# A nanobody against an Arcobacteraceae lipocalin-domain protein

A tryptophan, set in a loop beside a phenylalanine, is the landmark of this site on a lipocalin/cytosolic fatty-acid binding domain-containing protein from Arcobacteraceae. The binder is a 122-residue nanobody. All structures and binding effects described here are calculated, with no measurement behind them.

Target sequence: MVITQTPYVLAKAPAPVNYLNAKQFSGLWYEIARTYNDFEKDCVGSTVEYKHVEPLKYEIINKCFKNTFDGKIIEYNGTAKPSNGKDMSEIDMTYFWVFTKEYRIINLDENYEWAVVSDIDMKTLWIINRKPFMKKEKLDNIVASLDKHMDTSKLIYTPHKKKED

Starting nanobody: QVQLVESGGGSVQAGGSLRLSCAASGSIFSRIVVGWYRQAPGKQRELVAAILPSGETKYADFVKGRFTISRDNAKNTVYLQMNSLKPEDTAVYYCKAHVEIRDSDTRGYDYWGQGTQVTVSS

Predicted structure:
């Protein structure tokens, strides 16, 4: 019996991680790569900070520099609550008072050093890291794992002030 | 700084229409998120509609089908077309803008207009 051909297949994104420790996931993350989105079209040096303000709530701070590292700061703030009512592996992110969209953490380093966040249909995705750079071989492995779910040639690699090692 | 100038309020009979305008000053209108809020006497201010720079919209449940929010980026203006007005829609309507870019002229993230009165008589 093929029970996967309706609900799971329609989502396209991989299943969320089985468990996410909300406190360990909190804090500052550097964006390493992303899909295109209108909010970041002029961004360099993008970061996201998840502030763990309640057991089942983050405040979210997104920042970048406009066009160059000397540019003005673009900042927008949101909140995240679990979509499943249980843990932050699936989250509803709300920005600009009322605009809510569901995301999931689809891959996560065992030491919380990097993560992959996507929406349900893999149209919006971020690779995030605790440091502004990621070693090429590790990044290539993460990107390769995404090939069966999306066209990875469309990923945009986010510049940061220091060069990668 | 962002300044918001609301217009289009007034008095109308039930079933009538009004079009509110919110003109925003500033060089960054293309990145401003704009919403309309309303406050009736003795009630809390509540969201009516909001629009993203992309044109994506959101409406409060009580509005569904009667009001339309839109934006004209060339005129730096957001509109609220209000149709089939009811006496319950009587309130002061406020334009609210969220500014994503910090500079000397855009300090602060949320700006409010002074409001425009809408009165719907039965």
């Amino acid at each position: 019996m093929v029970i996967t051909q309706t609900p799971y297949v329609l989502a396209k994104a991989p299943a969320p991680v089985n468990y996410l420790n909300a406190k360990q996931f909190s804090g500052l993350w550097y964006e390493i790569a992303r899909t295109y989105n209108d909010f970041e079209k002029d961004c360099v040096g993008s970061t996201v900070e998840y502030k763990h303000v309640e057991p089942l709530k983050y405040e979210i701070i997104n920042k970048c520099f406009k066009n160059t590292f000397d540019g003005k700061i673009i900042e927008y703030n949101g909140t995240a609550k679990p979509s499943n009512g249980k843990d932050m592996s699936e989250i509803d992110m709300t920005y600009f008072w009322v605009f809510t969209k569901e995301y999931r953490i689809i891959n996560l380093d065992e030491n919380y050093e990097w993560a992959v966040v996507s929406d349900i249909d893999m149209k919006t995705l971020w690779i995030i890291n605790r440091k502004p750079f990621m070693k090429k071989e590790k990044l290539d492995n993460i990107v390769a794992s995404l090939d069966k779910h999306m066209d990875t040639s469309k990923l945009i690699y986010t510049p940061h002030k220091k060069k990668e090692d | 700084q962002v300044q918001l100038v609301e217009s289009g309020g007034g008095s109308v009979q039930a079933g009538g229409s009004l079009r509110l305008s919110c003109a925003a000053s500033g060089s960054i209108f293309s990145r401003i998120v704009v919403g309309w809020y309303r406050q009736a006497p003795g009630k809390q201010r509540e969201l009516v509609a909001a629009i993203l720079p992309s044109g994506e919209t959101k409406y409060a449940d009580f509005v569904k089908g009667r009001f339309t929010i839109s934006r004209d980026n060339a005129k730096n203006t957001v509109y609220l077309q209000m149709n089939s007005l009811k006496p319950e829609d009587t309130a002061v309507y406020y334009c609210k803008a969220h500014v994503e870019i910090r500079d000397s002229d855009t300090r602060g993230y949320d700006y409010w207009g002074q409001g425009t009165q809408v009165t719907v008589s039965s």

Numbering runs sequentially along each chain, without an antibody scheme. The tryptophan is the target's W97, in a hydrophobic stretch from F96 to F99. The site also includes a strand from I73 to N77, the lysines K66 and K72, and a loop carrying D38, F39, K41 and D42.

Every swap is in the nanobody. Each candidate is compared with the working design, the best so far, which is initially the starting sequence.

## 1. H98I and Y109N

In CDR3, H98 lies against the target's F96 and W97, while Y109 touches and hydrogen-bonds to the target's E75. The candidate is a poorer predicted binder and is set aside. I98 keeps both aromatic contacts, but N109 has no lasting partner, perhaps because asparagine is too short to reach E75.

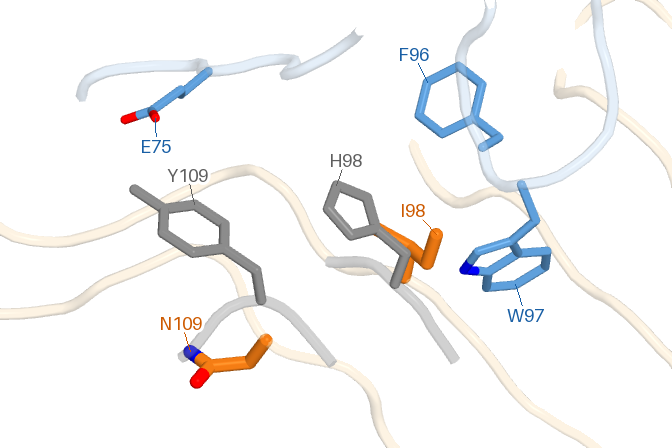
H98I and Y109N near the target's E75, F96 and W97, with old side chains gray, new ones orange and target residues blue. In every panel, a dashed line is a polar contact in that particular model; only those that persist from model to model count as bonds in the text.

## 2. V33I and L52W

V33 in CDR1 touches the target's F96 and W97, and L52 in CDR2 touches F96 and F99. Enlarging both is predicted to weaken binding greatly, and the pair is dropped. No reliable binding arrangement emerges. Added bulk may crowd the aromatic patch, though either swap could be responsible.

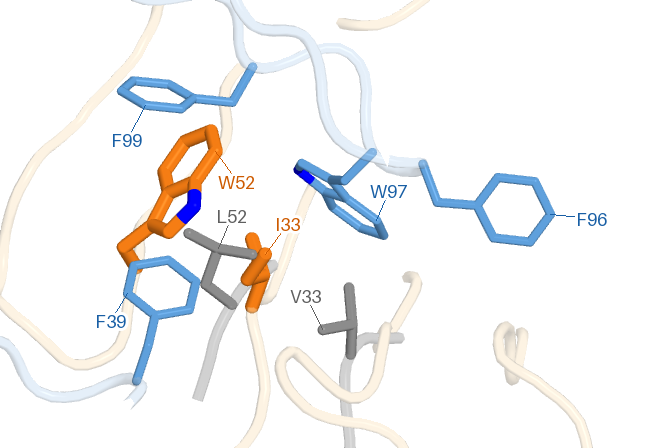
V33I and L52W with the target's F39, F96, W97 and F99.

## 3. S54K and H98Y

S54 in CDR2 only grazes the target's D38, and H98 rests against F96 and W97. This candidate ranks higher and becomes the working design.

K54 forms a salt bridge with D38. Y98 keeps histidine's partners, adds the target's Y76 and hydrogen-bonds to the backbone of E75. Either gain could outweigh the accompanying loss of contacts by the nanobody's R102 and D103.

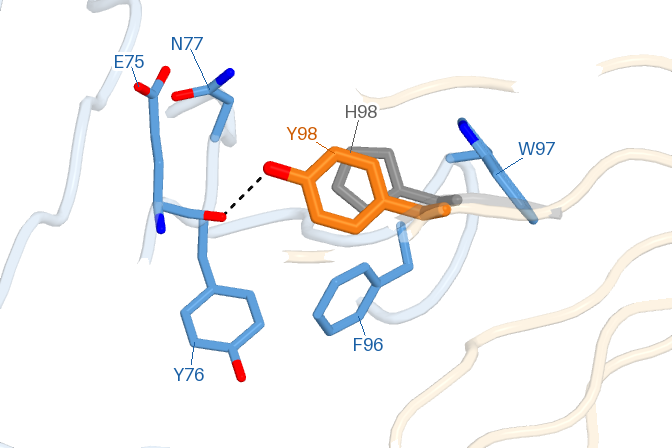
H98Y among the target's E75, Y76, N77, F96 and W97.

## 4. A50D and K54S

A50 in CDR2 sits against the target's W97 and F99, and K54 pairs with D38. The swaps are computed to be highly unfavorable and are discarded. The model cannot place the nanobody with confidence. Burying aspartate between aromatic rings would be costly, and serine also gives up the salt bridge.

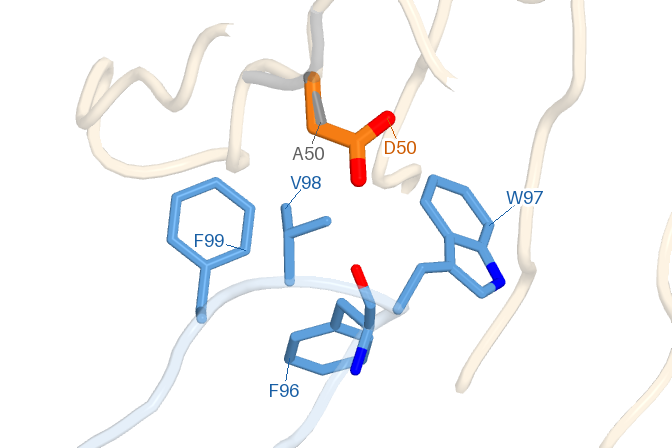
A50D laid onto the earlier design's pose, beside the target's F96, W97, V98 and F99.

## 5. A50S and R102A

A50 contacts the target's W97 and F99, while R102 in CDR3 now has no regular partner. The candidate ranks far lower, leaving the working design unchanged. Its placement is uncertain. Even a small polar group may suit position 50 badly, although losing arginine could also alter CDR3.

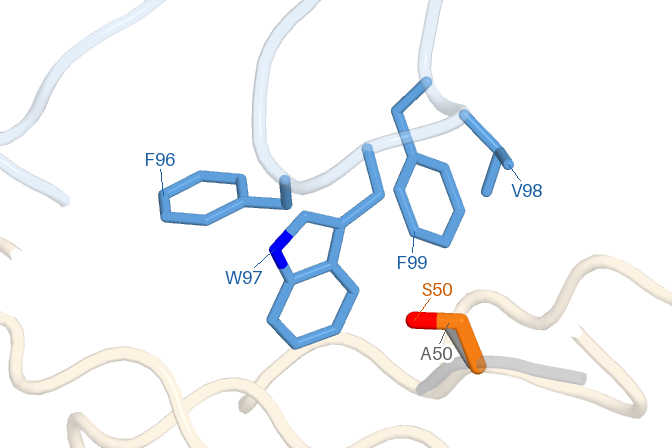
A50S beside the target's F96, W97, V98 and F99.

## 6. P53G and Y98F

P53 in CDR2 touches the target's F39. Y98 meets Y76, F96 and W97 and bonds to the E75 backbone. The result is a much poorer predicted binder, which is not kept.

G53 loses F39. F98 retains the ring contacts but, lacking a hydroxyl, loses the hydrogen bond. Glycine may also loosen a loop that proline holds rigid.

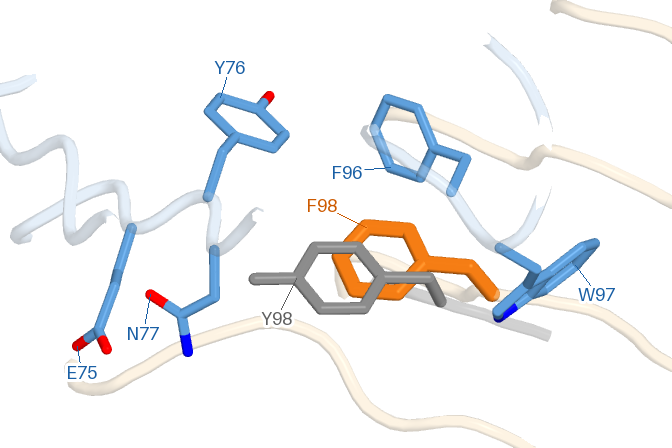
Y98F with the target's E75, Y76, N77, F96 and W97.

## 7. L52I and K58R

In CDR2, L52 lies against the target's F96 and F99, and K58 against V98 and F99. These conservative swaps are predicted to weaken binding sharply and are dropped. No dependable complex is modelled, so contacts offer no explanation. Possibly the patch is sensitive to shape, such as isoleucine's branch near the backbone.

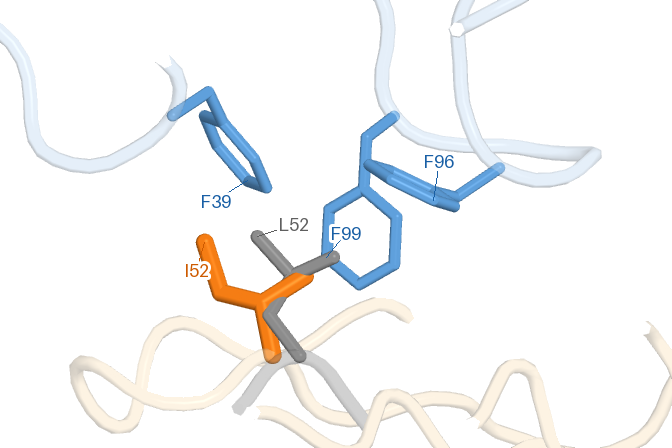
L52I near the target's F39, F96 and F99.

## 8. K54T and E100V

K54 pairs with the target's D38. E100 in CDR3 touches I74 and Y76 and makes a backbone-to-backbone hydrogen bond with E75. The candidate ranks lower and goes no further.

T54 still touches D38 but has no charge to pair with it. V100 contacts only F96, without the backbone bond, and the nanobody's R31 loses its salt bridge to D42. These missing polar links plausibly explain the decline.

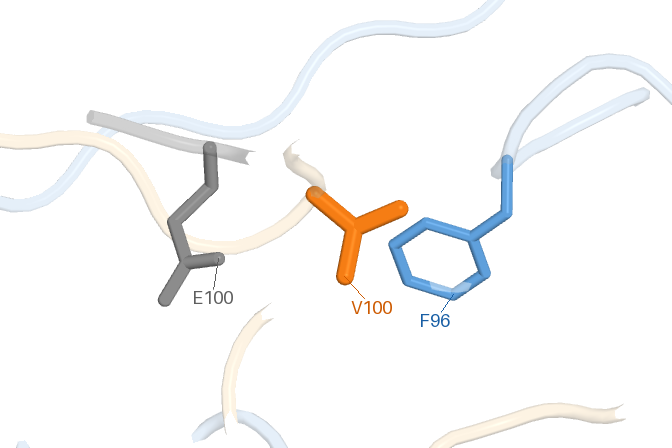
E100V near the target's F96, with the old binder laid onto the new pose.

## 9. E56L and R102L

E56 in CDR2 rests against the target's F99, and R102 has no consistent contact. Two leucines here are computed to be strongly unfavorable, so the working design stands.

L56 keeps F99 and L102 reaches K72. However, the nanobody's E100 loses Y76 and its backbone bond to E75, and P53 leaves F39. The new contact may come at the price of a shifted interface.

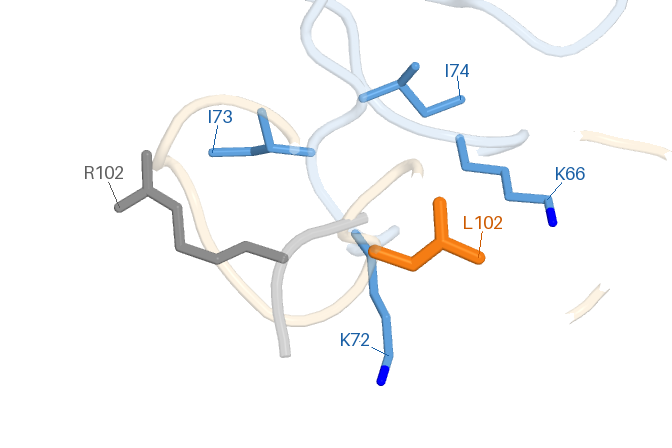
R102L near the target's K66, K72, I73 and I74, with the old binder laid onto the new pose.

## 10. Y98F and Y109Q

Both tyrosines hydrogen-bond to the target's E75, and Y98 also nestles among Y76, F96 and W97. This candidate is a far poorer predicted binder and is abandoned. It has no trustworthy modelled position. Disturbing two links to E75 at once may leave CDR3 poorly anchored.

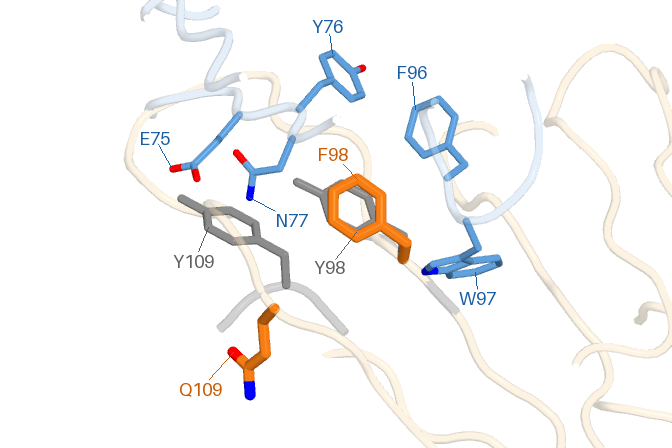
Y98F and Y109Q laid onto the earlier design's pose, with the target's E75, Y76, N77, F96 and W97.

## 11. Y98H, E100I and R102Y

Y98 links the target's aromatic rings to the E75 backbone, E100 touches I74 and Y76 while bonding to E75, and R102 lacks a stable partner. The trio ranks lower and is not adopted.

I100 keeps the backbone bond and touches Y76 and F96, and Y102 hydrogen-bonds to I73 and E75. But H98 loses Y76 and E75, and the nanobody's R31 and P53 lose their links to D42 and F39. Those losses seem to outweigh the gains.

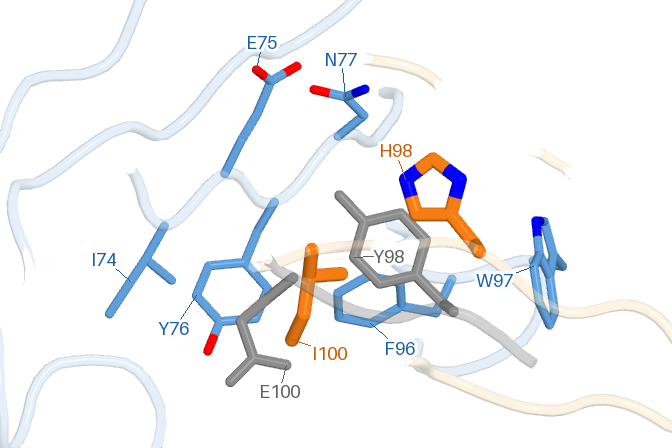
Y98H and E100I with the target's I74 through N77, F96 and W97.

## 12. K54A, Y109E and D110E

K54 pairs with the target's D38, Y109 bonds to E75, and D110 in CDR3 just brushes W97. Together the swaps are predicted to weaken binding substantially, and none is kept.

A54 touches D38 without a salt bridge, and E110 still only brushes W97. E109 disengages, perhaps repelled by the like-charged E75, and the nanobody's E100 loses its backbone bond to that residue.

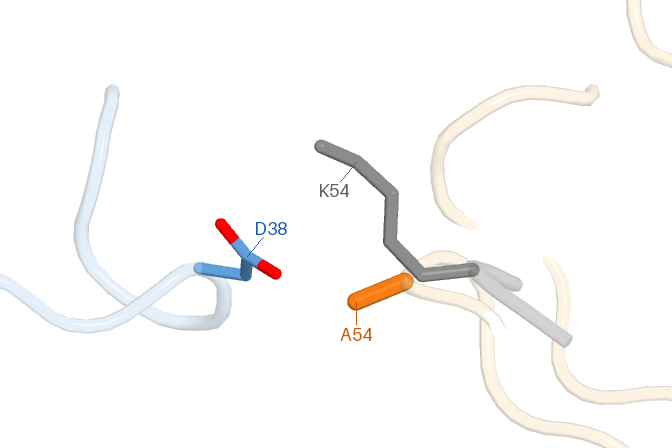
K54A beside the target's D38.

## 13. P53F and E100M

P53 touches the target's F39, while E100 contacts I74 and Y76 and bonds to the E75 backbone. The candidate is a better predicted binder and takes over as the working design.

F53 covers both D38 and F39. M100 preserves the backbone bond and reaches F39, Y76 and F96, suggesting that flexible, nonpolar methionine suits this aromatic hollow. Meanwhile the nanobody's R31 bonds to the F39 backbone, and Y98 trades the backbone of E75 for that of N77. The credit cannot be divided between the swaps.

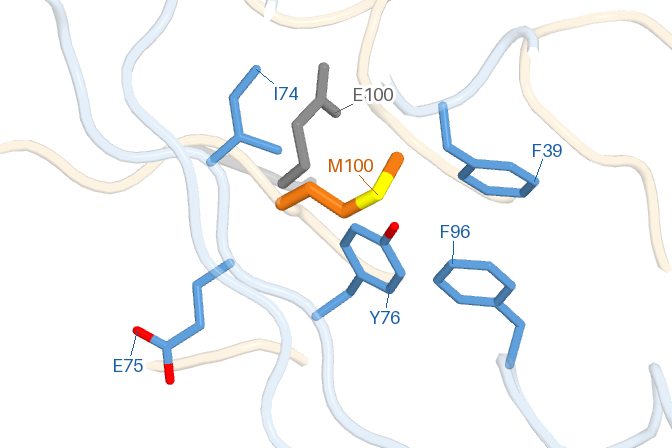
E100M among the target's F39, I74, E75, Y76 and F96.

## 14. K58H and I101Y

K58 lies along the target's V98 and F99, and I101 in CDR3 touches K66 and K72. The pair is computed to be unfavorable and is set aside. H58 keeps both partners, while Y101 adds I74 and a hydrogen bond to K66. The nanobody's R102 loses a contact with I73, but the contacts do not clearly explain the result.

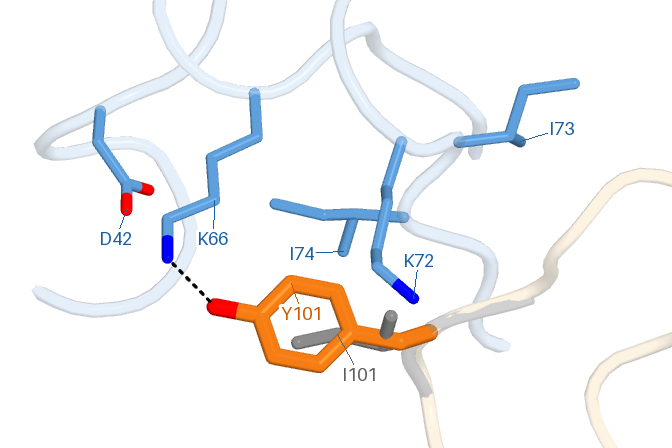
I101Y with the target's D42, K66, K72, I73 and I74.

## 15. V33A and D103E

V33 sits against the target's F96 and W97, and D103 in CDR3 forms a salt bridge with K72. The candidate ranks much lower and is dropped. Its binding geometry is left unresolved. Alanine may leave a gap at the aromatic patch, or the longer acid may fit less well.

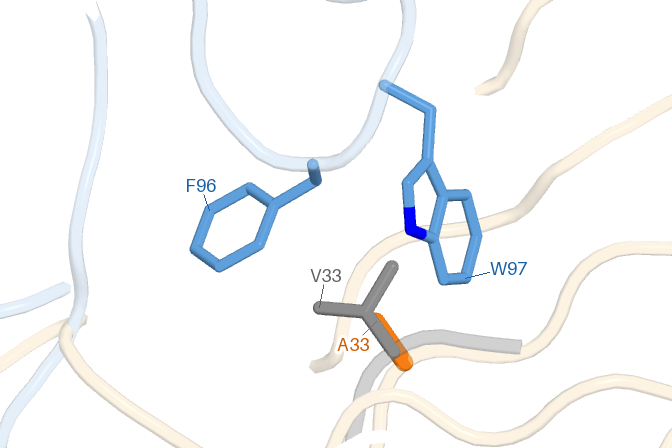
V33A laid onto the earlier design's pose, beside the target's F96 and W97.

## 16. I28D, I101Y and R102G

I28 in CDR1 has no persistent contact. I101 touches the target's K66 and K72, and R102 now touches I73 and E75, with a backbone bond to I73. These swaps are predicted to strengthen binding, and all three enter the working design.

D28 forms a salt bridge with K66, Y101 spreads across K66, K72, I73 and I74, and G102 keeps the backbone bond. The nanobody's Y98 bonds to both E75 and N77, although Y109 lets go of E75. Since I101Y also appears in the lower-ranking candidate 14, its value may depend on its companions, with glycine perhaps letting the loop settle.

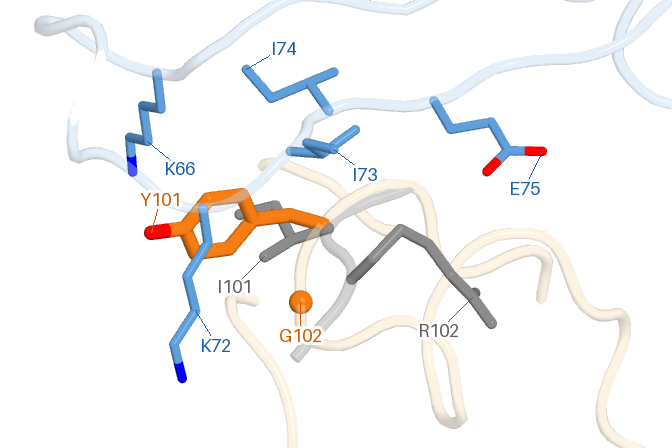
I101Y and R102G with the target's K66 and K72 through E75.

## 17. K54V, Y98H and G102L

K54 now touches the target's D38 without a salt bridge. Y98 contacts Y76, F96 and W97 and bonds to E75 and N77, and G102 bonds to the I73 backbone. The combination is computed to be very unfavorable and is not kept.

V54 adds F39, and L102 keeps the backbone bond while touching I73 and E75. H98, however, retains only F96 and W97. As in candidate 11, losing tyrosine's reach to the strand is a likely cost.

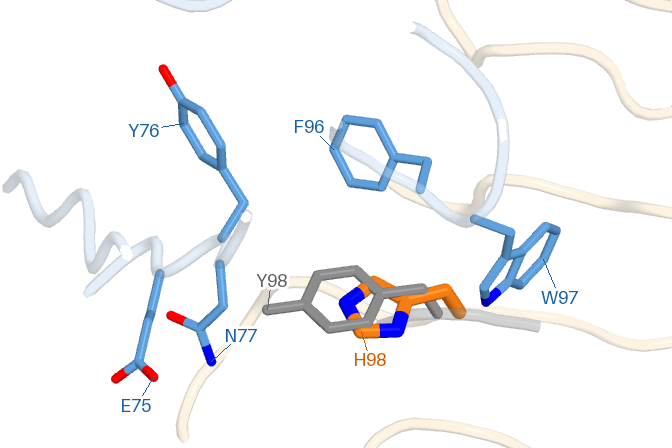
Y98H with the target's E75, Y76, N77, F96 and W97.

## The final design

Candidate 16 is the best overall, carrying I28D, P53F, S54K, H98Y, E100M, I101Y and R102G. It is a far better predicted binder than the start, and its interface is modelled with confidence.

Final nanobody: QVQLVESGGGSVQAGGSLRLSCAASGSDFSRIVVGWYRQAPGKQRELVAAILFKGETKYADFVKGRFTISRDNAKNTVYLQMNSLKPEDTAVYYCKAYVMYGDSDTRGYDYWGQGTQVTVSS

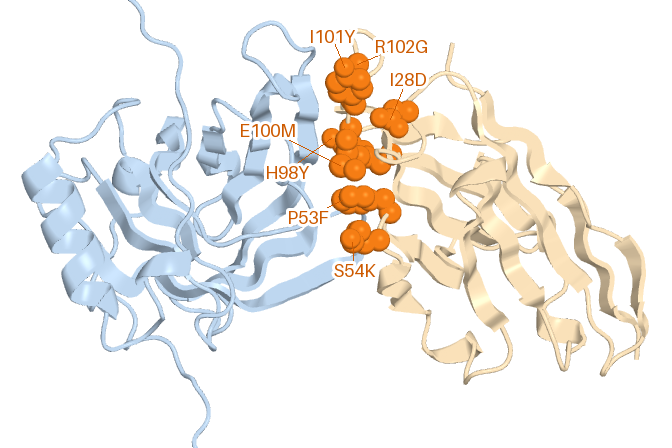
The final complex, with the target pale blue, the nanobody pale orange and side chains that differ from the start as orange spheres.

## What this target wants

The predictions favor close-fitting, nonpolar cover for the target's F96 to F99, supplied by the nanobody's V33, L47, A50 and L52 and the carbon stems of E56, K58 and K96. In CDR3, they favor tyrosine at 98, with a ring for the aromatic patch and a hydroxyl for the strand, and a flexible hydrophobic side chain at 100. Backbone bonds from 100 and 102 hold the target's E75 and I73, and tyrosine at 101 is favored alongside G102 and D28.

At the rim, the favored design offers acids at 28 and 103 to the target's K66 and K72, and arginines at 31 and 107 to D42 and E75. An aromatic ring at 53 and lysine at 54 cover the D38 loop.

The computed results argue against polar groups at 50, changes of size or shape at 33 and 52, replacing Y98, and disrupting the backbone bond to E75. Because every candidate combines swaps, each of these preferences remains an inference.